The target was the cell filamentation protein Fic, or possibly a single domain of it. Its binding site was a mostly helical surface that mixed hydrophobic side chains with threonines and arginines, and an 80-residue minibinder faced it with two helices. All structures and binding effects described here were model predictions, and experiments might show something different.

Target sequence: MASHINTDIIFYSSPNGNIRVEVLYENETFWLTQKRMAELFGVEVNTINYHLKEIFKSGELQEDRTIRKIRTTAEDGKKYLTSFYNLDAIIAVGYRVNSFQATQFRIWATAVLREFGIKGSK

Starting binder sequence: SEEERLRAEIYRRAAEAERRIKKRYDPRIAEAERRGDFEEARRLRREMRGRRMAIVDAAVEALETGEFEETYPLLEELAQ

In silico complex, binder last:
Amino acid sequence: MASHINTDIIFYSSPNGNIRVEVLYENETFWLTQKRMAELFGVEVNTINYHLKEIFKSGELQEDRTIRKIRTTAEDGKKYLTSFYNLDAIIAVGYRVNSFQATQFRIWATAVLREFGIKGSK
Amino acid sequence: SEEERLRAEIYRRAAEAERRIKKRYDPRIAEAERRGDFEEARRLRREMRGRRMAIVDAAVEALETGEFEETYPLLEELAQ
């Protein structure tokens, strides 16, 4: 029985290569779990959760347009309904988190967005 | 390689610049919140966000153009 997310996986790598994060690419955007965001930004998962709660409470983002729940299979073979957060949430968290890794991510994300815009004009 | 070192230095300097900006704003934001001046706290956060974005924009420009060392004074200026 197929139990893993089939993904177009893109890897973010920090400039010095010490951080690699799998990113789900689906529906023309990027998706991460809270755990993957914690790895990306070099903080604990509860820090990510705190910032996401603040983002939704403030109205900066809408939960129903930001979160998708996907069945995934854990290492124990059991299926879980896992919350994935889109690029808008990842960026919003990244601007709230204070870490060297978050700065690196913001530079990377901005460069990618510029490349997408330039490439679209050709 | 030499280019890899120059690119890494841009990331390092941008992160340092953002850290300095945050260090300047955090005490002011905390003081405004302590006295209940939430409009001032919001204004300060908006200002800090704009300054951090300018740092990111300068770093991206350096990485795209290859003008690495030429960007160091700008990153230093943006951190003030």

Each mutant was made from the current lead, which was initially the starting binder.

## Mutant 1: D57N

Asp57, on the binder's second helix, formed a salt bridge with target Arg114. With D57N, the binder was expected to bind about as tightly, and the lead stayed unchanged. Asn57 only grazed target Thr110 and Arg114. The charge seemed dispensable, perhaps because binder Glu61 and Glu64 also paired with that arginine.

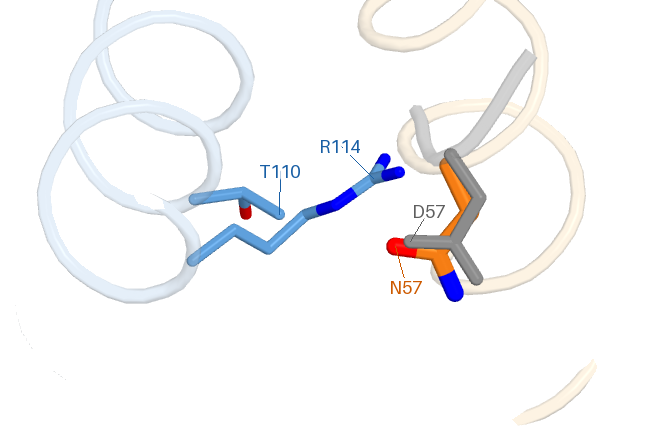
D57N beside target Thr110 and Arg114, with the old side chain gray, the new one orange and target residues blue. Only one of the repeated predictions is pictured each time, with dashes for its possible hydrogen bonds; the text goes by what most predictions agree on, which may be fewer bonds.

## Mutant 2: M53D

Binder Met53, on the second helix, rested against target Tyr95. The M53D variant was predicted to associate about as readily as the current lead and was not kept. Asp53 made no lasting target contact, while binder Ala8 gained one with target Pro15. The methionine's packing apparently mattered little or was offset.

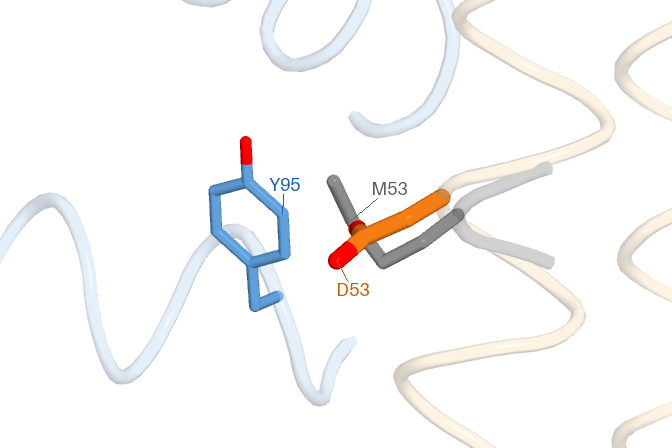
M53D shown with target Tyr95.

## Mutant 3: K22L

Binder Lys22, on the first helix, lay against target Asn98. The computed effect of K22L on binding was roughly neutral, so the lead stood. Leucine kept the same contact, suggesting that it did not depend on lysine's charge.

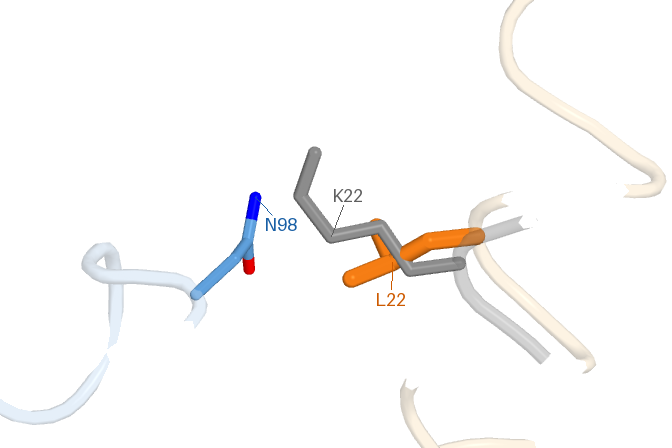
K22L shown with target Asn98.

## Mutant 4: A59V

Binder Ala59, on the second helix, packed against target Ile107. For the A59V variant, predicted binding strength shrank, and the edit was dropped. The complex could not be modelled with confidence, but valine's branched side chain may have crowded a spot suited to a methyl group.

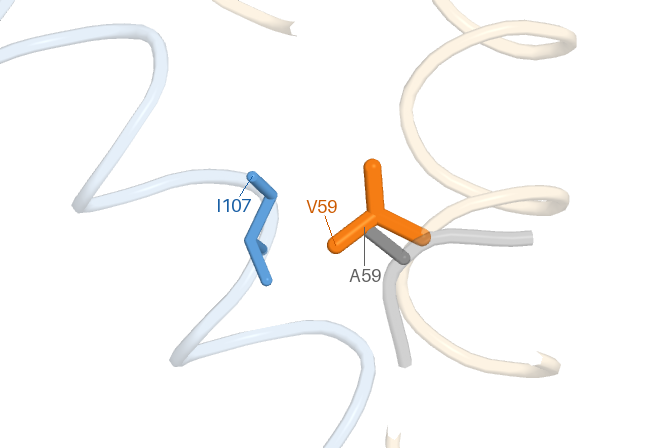
A59V shown with target Ile107.

## Mutant 5: E64Q

Binder Glu64, on the second helix, made a salt bridge with target Arg114. With E64Q, the binder was expected to hold about as tightly, and the lead was retained. Gln64 merely brushed target Ala111 and Arg114. As with D57N, one of the arginine's acidic partners could apparently be spared.

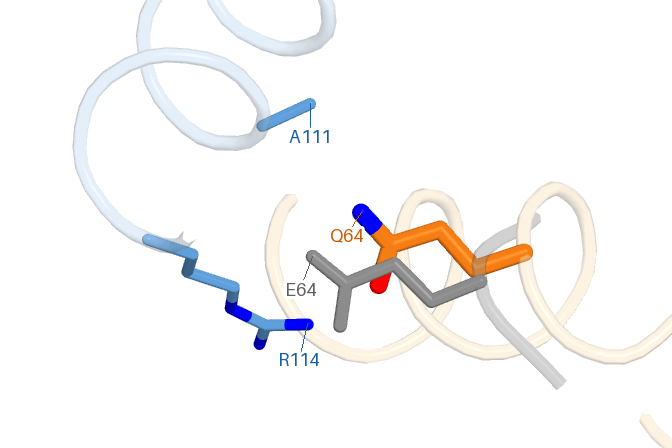
E64Q shown with target Ala111 and Arg114.

## Mutant 6: E18L

Binder Glu18, on the first helix, packed against and hydrogen-bonded to target Thr103, and formed a salt bridge with target Arg106. The E18L variant was predicted to associate far less readily than the current lead and was discarded. No reliable placement emerged. Leucine could supply neither polar interaction, which probably explained the loss.

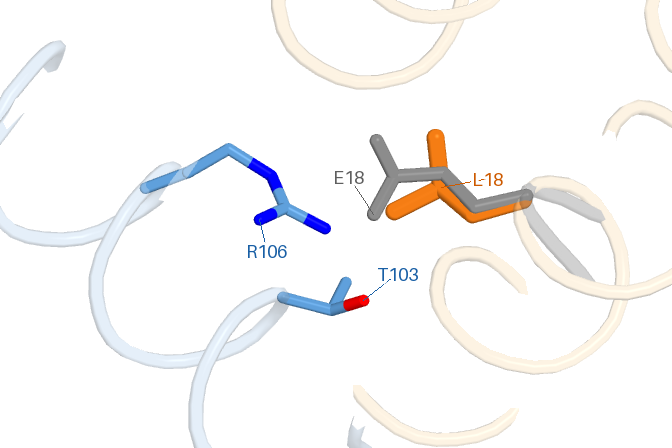
E18L laid onto the earlier design's pose, with target Thr103 and Arg106.

## Mutant 7: V60M

Binder Val60, on the second helix, nestled among target Ile107, Thr110, Ala111 and Arg114. The computed effect of V60M was a reduction in binding, so valine stayed. The mutant's position on the target was uncertain; a longer, more flexible methionine plausibly fitted this niche less well.

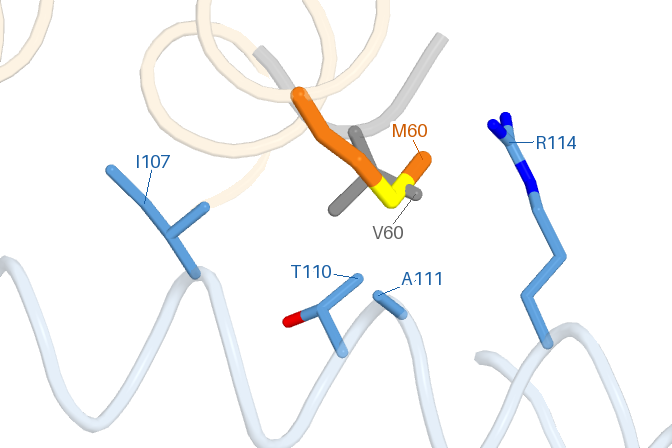
V60M shown with target Ile107, Thr110, Ala111 and Arg114.

## Mutant 8: Y11F

Binder Tyr11, on the first helix, packed against target Pro15, Gln104 and Ile107. For the Y11F variant, modelled binding strength fell, and the edit was set aside. No dependable structure resulted. Only the hydroxyl had been removed, suggesting that a polar group helped here, although the tyrosine had shown no hydrogen bond to the target.

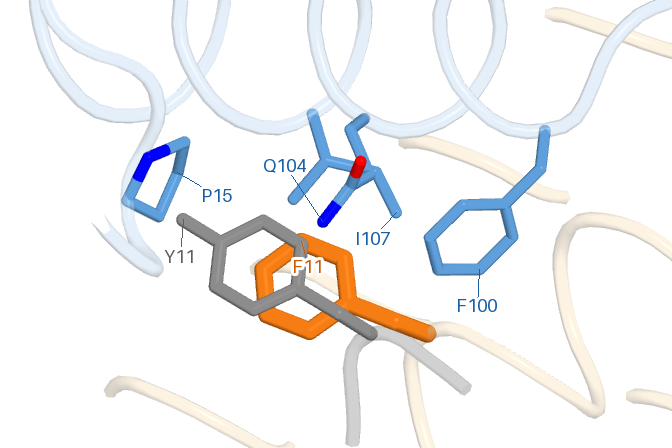
Y11F shown with target Pro15, Phe100, Gln104 and Ile107.

## Mutant 9: E18R

This edit reversed the charge of binder Glu18, the partner of target Thr103 and Arg106. With E18R, the binder was expected to bind far less tightly, and the lead stood. The binding geometry was unresolved. Repulsion from Arg106 was plausible, but the similar result with leucine pointed to loss of the carboxylate as the shared cause.

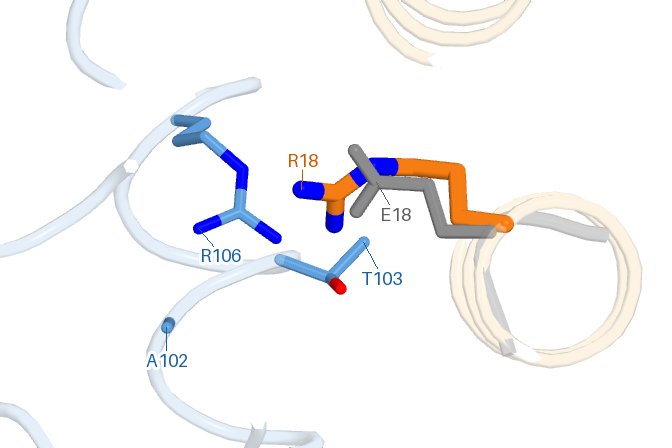
E18R laid onto the earlier design's pose, with target Ala102, Thr103 and Arg106.

## Mutant 10: Y11W

A larger ring system replaced binder Tyr11 against target Pro15, Gln104 and Ile107. The Y11W variant was predicted to associate less readily than the current lead and was not kept. It could not be placed reliably. Tryptophan offered a hydrogen-bond donor, but perhaps in an unsuitable position or with too much bulk.

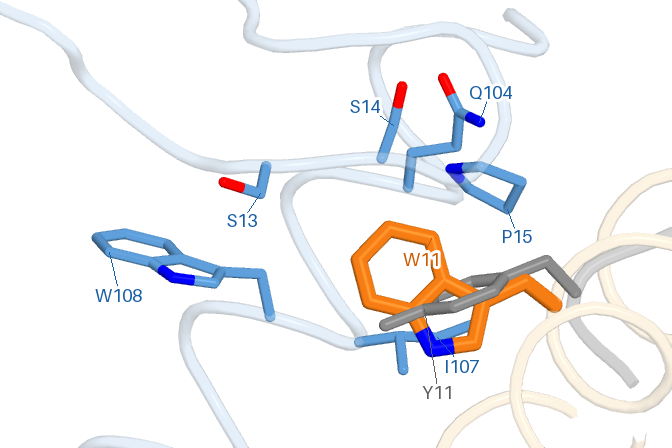
Y11W shown with target Ser13, Ser14, Pro15, Gln104, Ile107 and Trp108.

## Mutant 11: R49G

Binder Arg49, on the second helix, had no persistent contact with the target. The computed effect of R49G on binding was about neutral, and the lead was unchanged. Gly49 made none either, which probably explained the tolerance, even though glycine tends to destabilize helices.

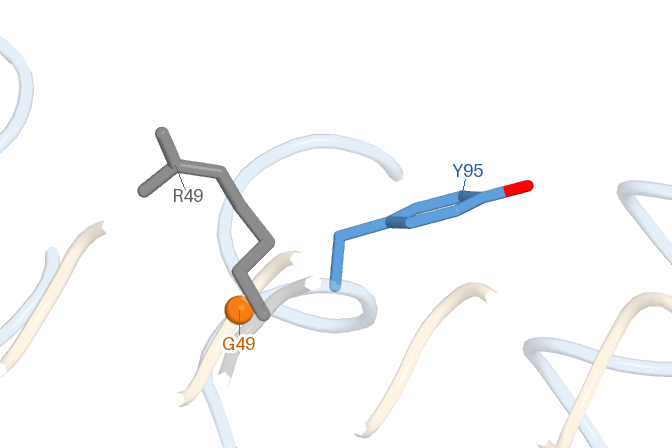
R49G shown with target Tyr95.

## Mutant 12: A59Q

A longer, polar side chain replaced binder Ala59 against target Ile107. For the A59Q variant, predicted binding strength shrank sharply, so alanine stayed. There was no trustworthy bound arrangement to inspect. Together with A59V, the result suggested limited room, with a possible further cost for burying an amide against a hydrophobic residue.

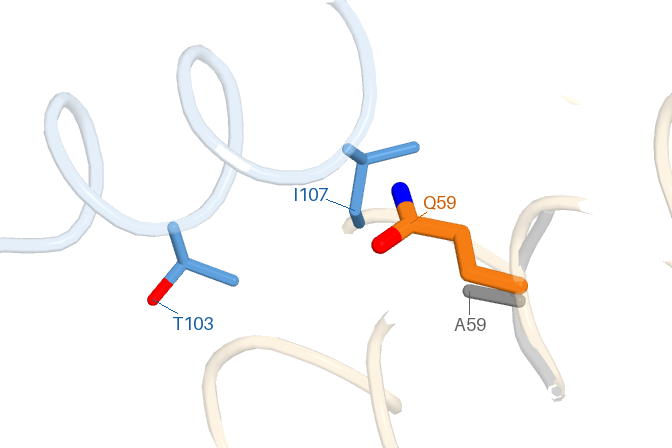
A59Q laid onto the earlier design's pose, with target Thr103 and Ile107.

## Mutant 13: D57L

A hydrophobic residue replaced binder Asp57, a salt-bridge partner of target Arg114. With D57L, the binder was expected to bind much less tightly, and the edit was dropped. Its contacts could not be established. Since asparagine had been tolerated, the likely problem was leucine's bulk or lack of polarity rather than lost charge alone.

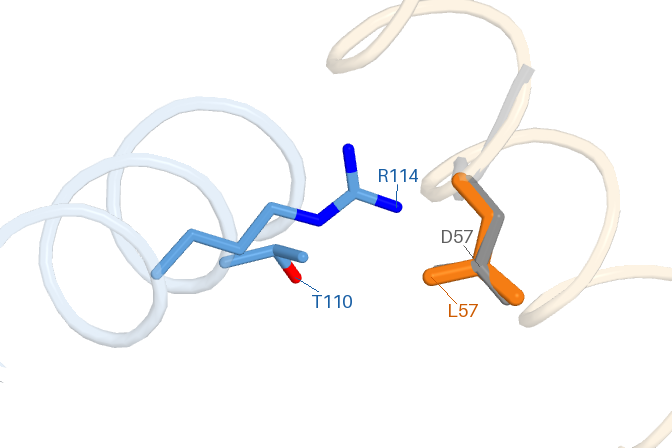
D57L laid onto the earlier design's pose, with target Thr110 and Arg114.

## Mutant 14: A14F

Binder Ala14, on the first helix, lightly touched target Thr103 and Ile107. The A14F variant was predicted to associate less readily than the current lead and was set aside. The modelled complex was uncertain. Alanine's light contact may not have meant there was room for a ring.

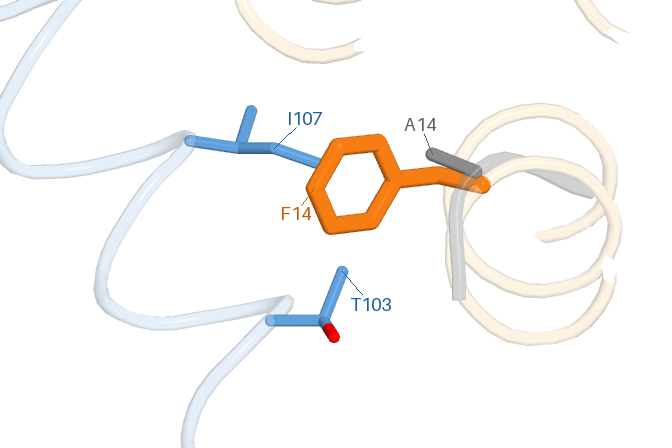
A14F laid onto the earlier design's pose, with target Thr103 and Ile107.

## Mutant 15: Y11H

A smaller, polar ring replaced binder Tyr11 against target Pro15, Gln104 and Ile107. The computed effect of Y11H on binding was an improvement, and this mutant became the current lead. His11 packed against target Tyr12, Gln104 and Ile107 and hydrogen-bonded to Gln104. Elsewhere, binder Arg52 gained a hydrogen bond to the backbone of target Arg96. Histidine may have supplied the polarity that phenylalanine lacked without tryptophan's bulk.

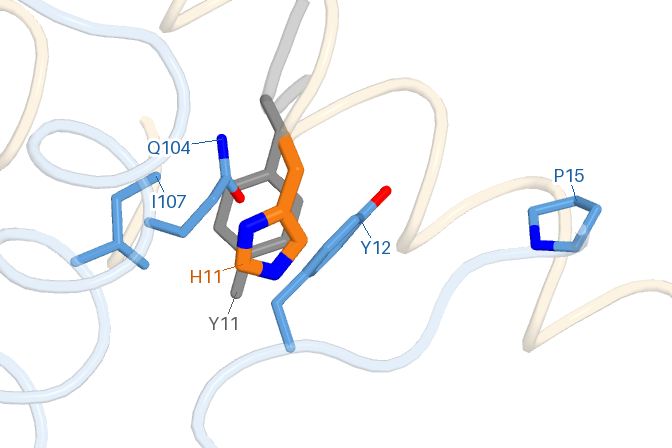
Y11H shown with target Tyr12, Pro15, Gln104 and Ile107.

## Mutant 16: A14H

In the lead now carrying Y11H, histidine replaced binder Ala14, which skimmed target Thr103 and Ile107. For the A14H variant, predicted binding strength fell steeply, and the edit was discarded. No convincing placement was found. Both a polar and a nonpolar ring had now done poorly here, making size the likely common problem.

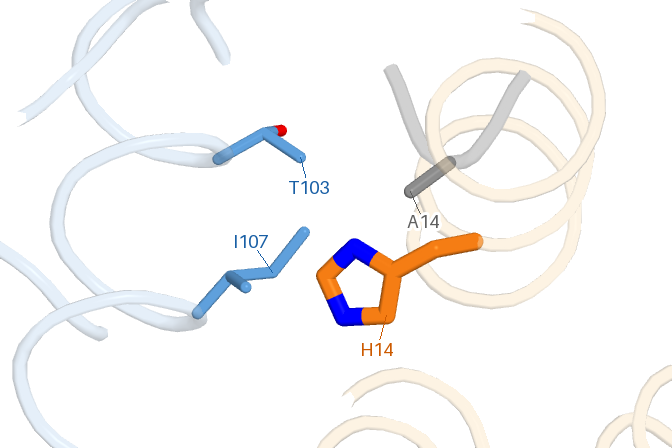
A14H shown with target Thr103 and Ile107.

## Mutant 17: R52M

In the current lead, binder Arg52 on the second helix hydrogen-bonded to target Asn98 and the backbone of target Arg96 and Val97. It also packed against Arg96 and sat near the like charge of target Arg106. With R52M, the binder was expected to bind far more tightly, and the edit was kept.

Met52 packed against target Tyr95, and binder Glu18 gained packing and a hydrogen bond with that same tyrosine. Binder His11 picked up target Pro15 but lost its hydrogen bond to Gln104. Binder Lys22 left target Asn98, and binder Arg49 no longer lay near target Arg96. Reduced repulsion and new packing around Tyr95 probably outweighed the lost hydrogen bonds.

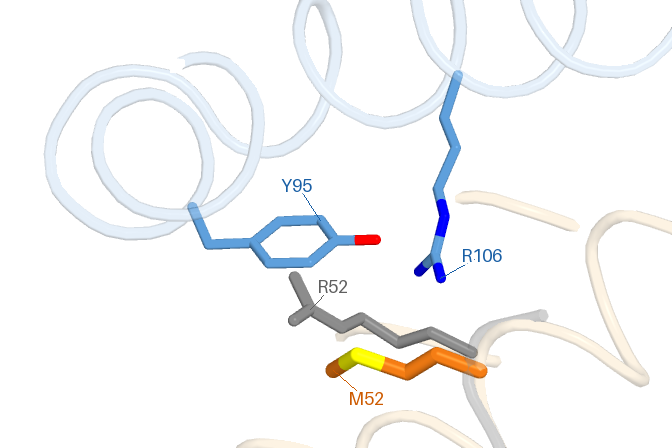
R52M with the old binder laid onto the new pose, beside target Tyr95 and Arg106.

## The final design

The best design overall carried Y11H and R52M. It was predicted to bind far better than the starting binder, and its interface was modelled with confidence.

Final binder sequence: SEEERLRAEIHRRAAEAERRIKKRYDPRIAEAERRGDFEEARRLRREMRGRMMAIVDAAVEALETGEFEETYPLLEELAQ

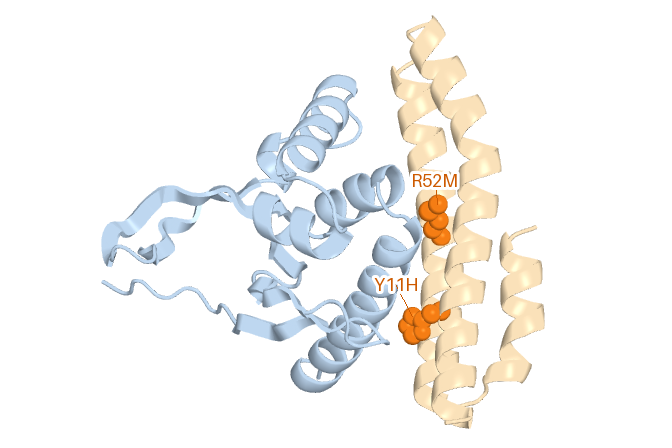
The whole final complex, with the target pale blue, the binder pale orange and the Y11H and R52M side chains as orange spheres.

## What the target wanted

The predictions favored compact binder side chains around target Ile107. Binder Val56, Ala59 and Val60 formed this hydrophobic center, with Ala14 at its edge. Every enlargement tried at positions 14, 59 and 60 weakened predicted binding. Val56 went untested, as did binder Ala15 against target Phe100 and Thr103.

On the binder's first helix, the predictions favored glutamate at position 18, where it engaged target Tyr95, Thr103 and Arg106, and a small polar ring at position 11. Histidine's hydrogen bond to target Gln104 was absent from the final complex, so its fit may have mattered more than that bond. On the second helix, they favored uncharged methionine at position 52, against target Tyr95.

Near target Arg114, polar side chains appeared preferable. Binder Glu61 and Glu64 supplied the final salt bridges there, and a single amide was tolerated at position 57 or 64. Binder Arg45 also paired with target Glu60 in the final model, though its contribution was untested. Binder positions 22, 49 and 53 each tolerated the one edit tried, before the interface shifted.

The changes the predictions argued against were extra bulk around target Ile107, phenylalanine or tryptophan at binder position 11, loss of the acid at 18, leucine at 57, and arginine at 52 beside the target's own positive charges.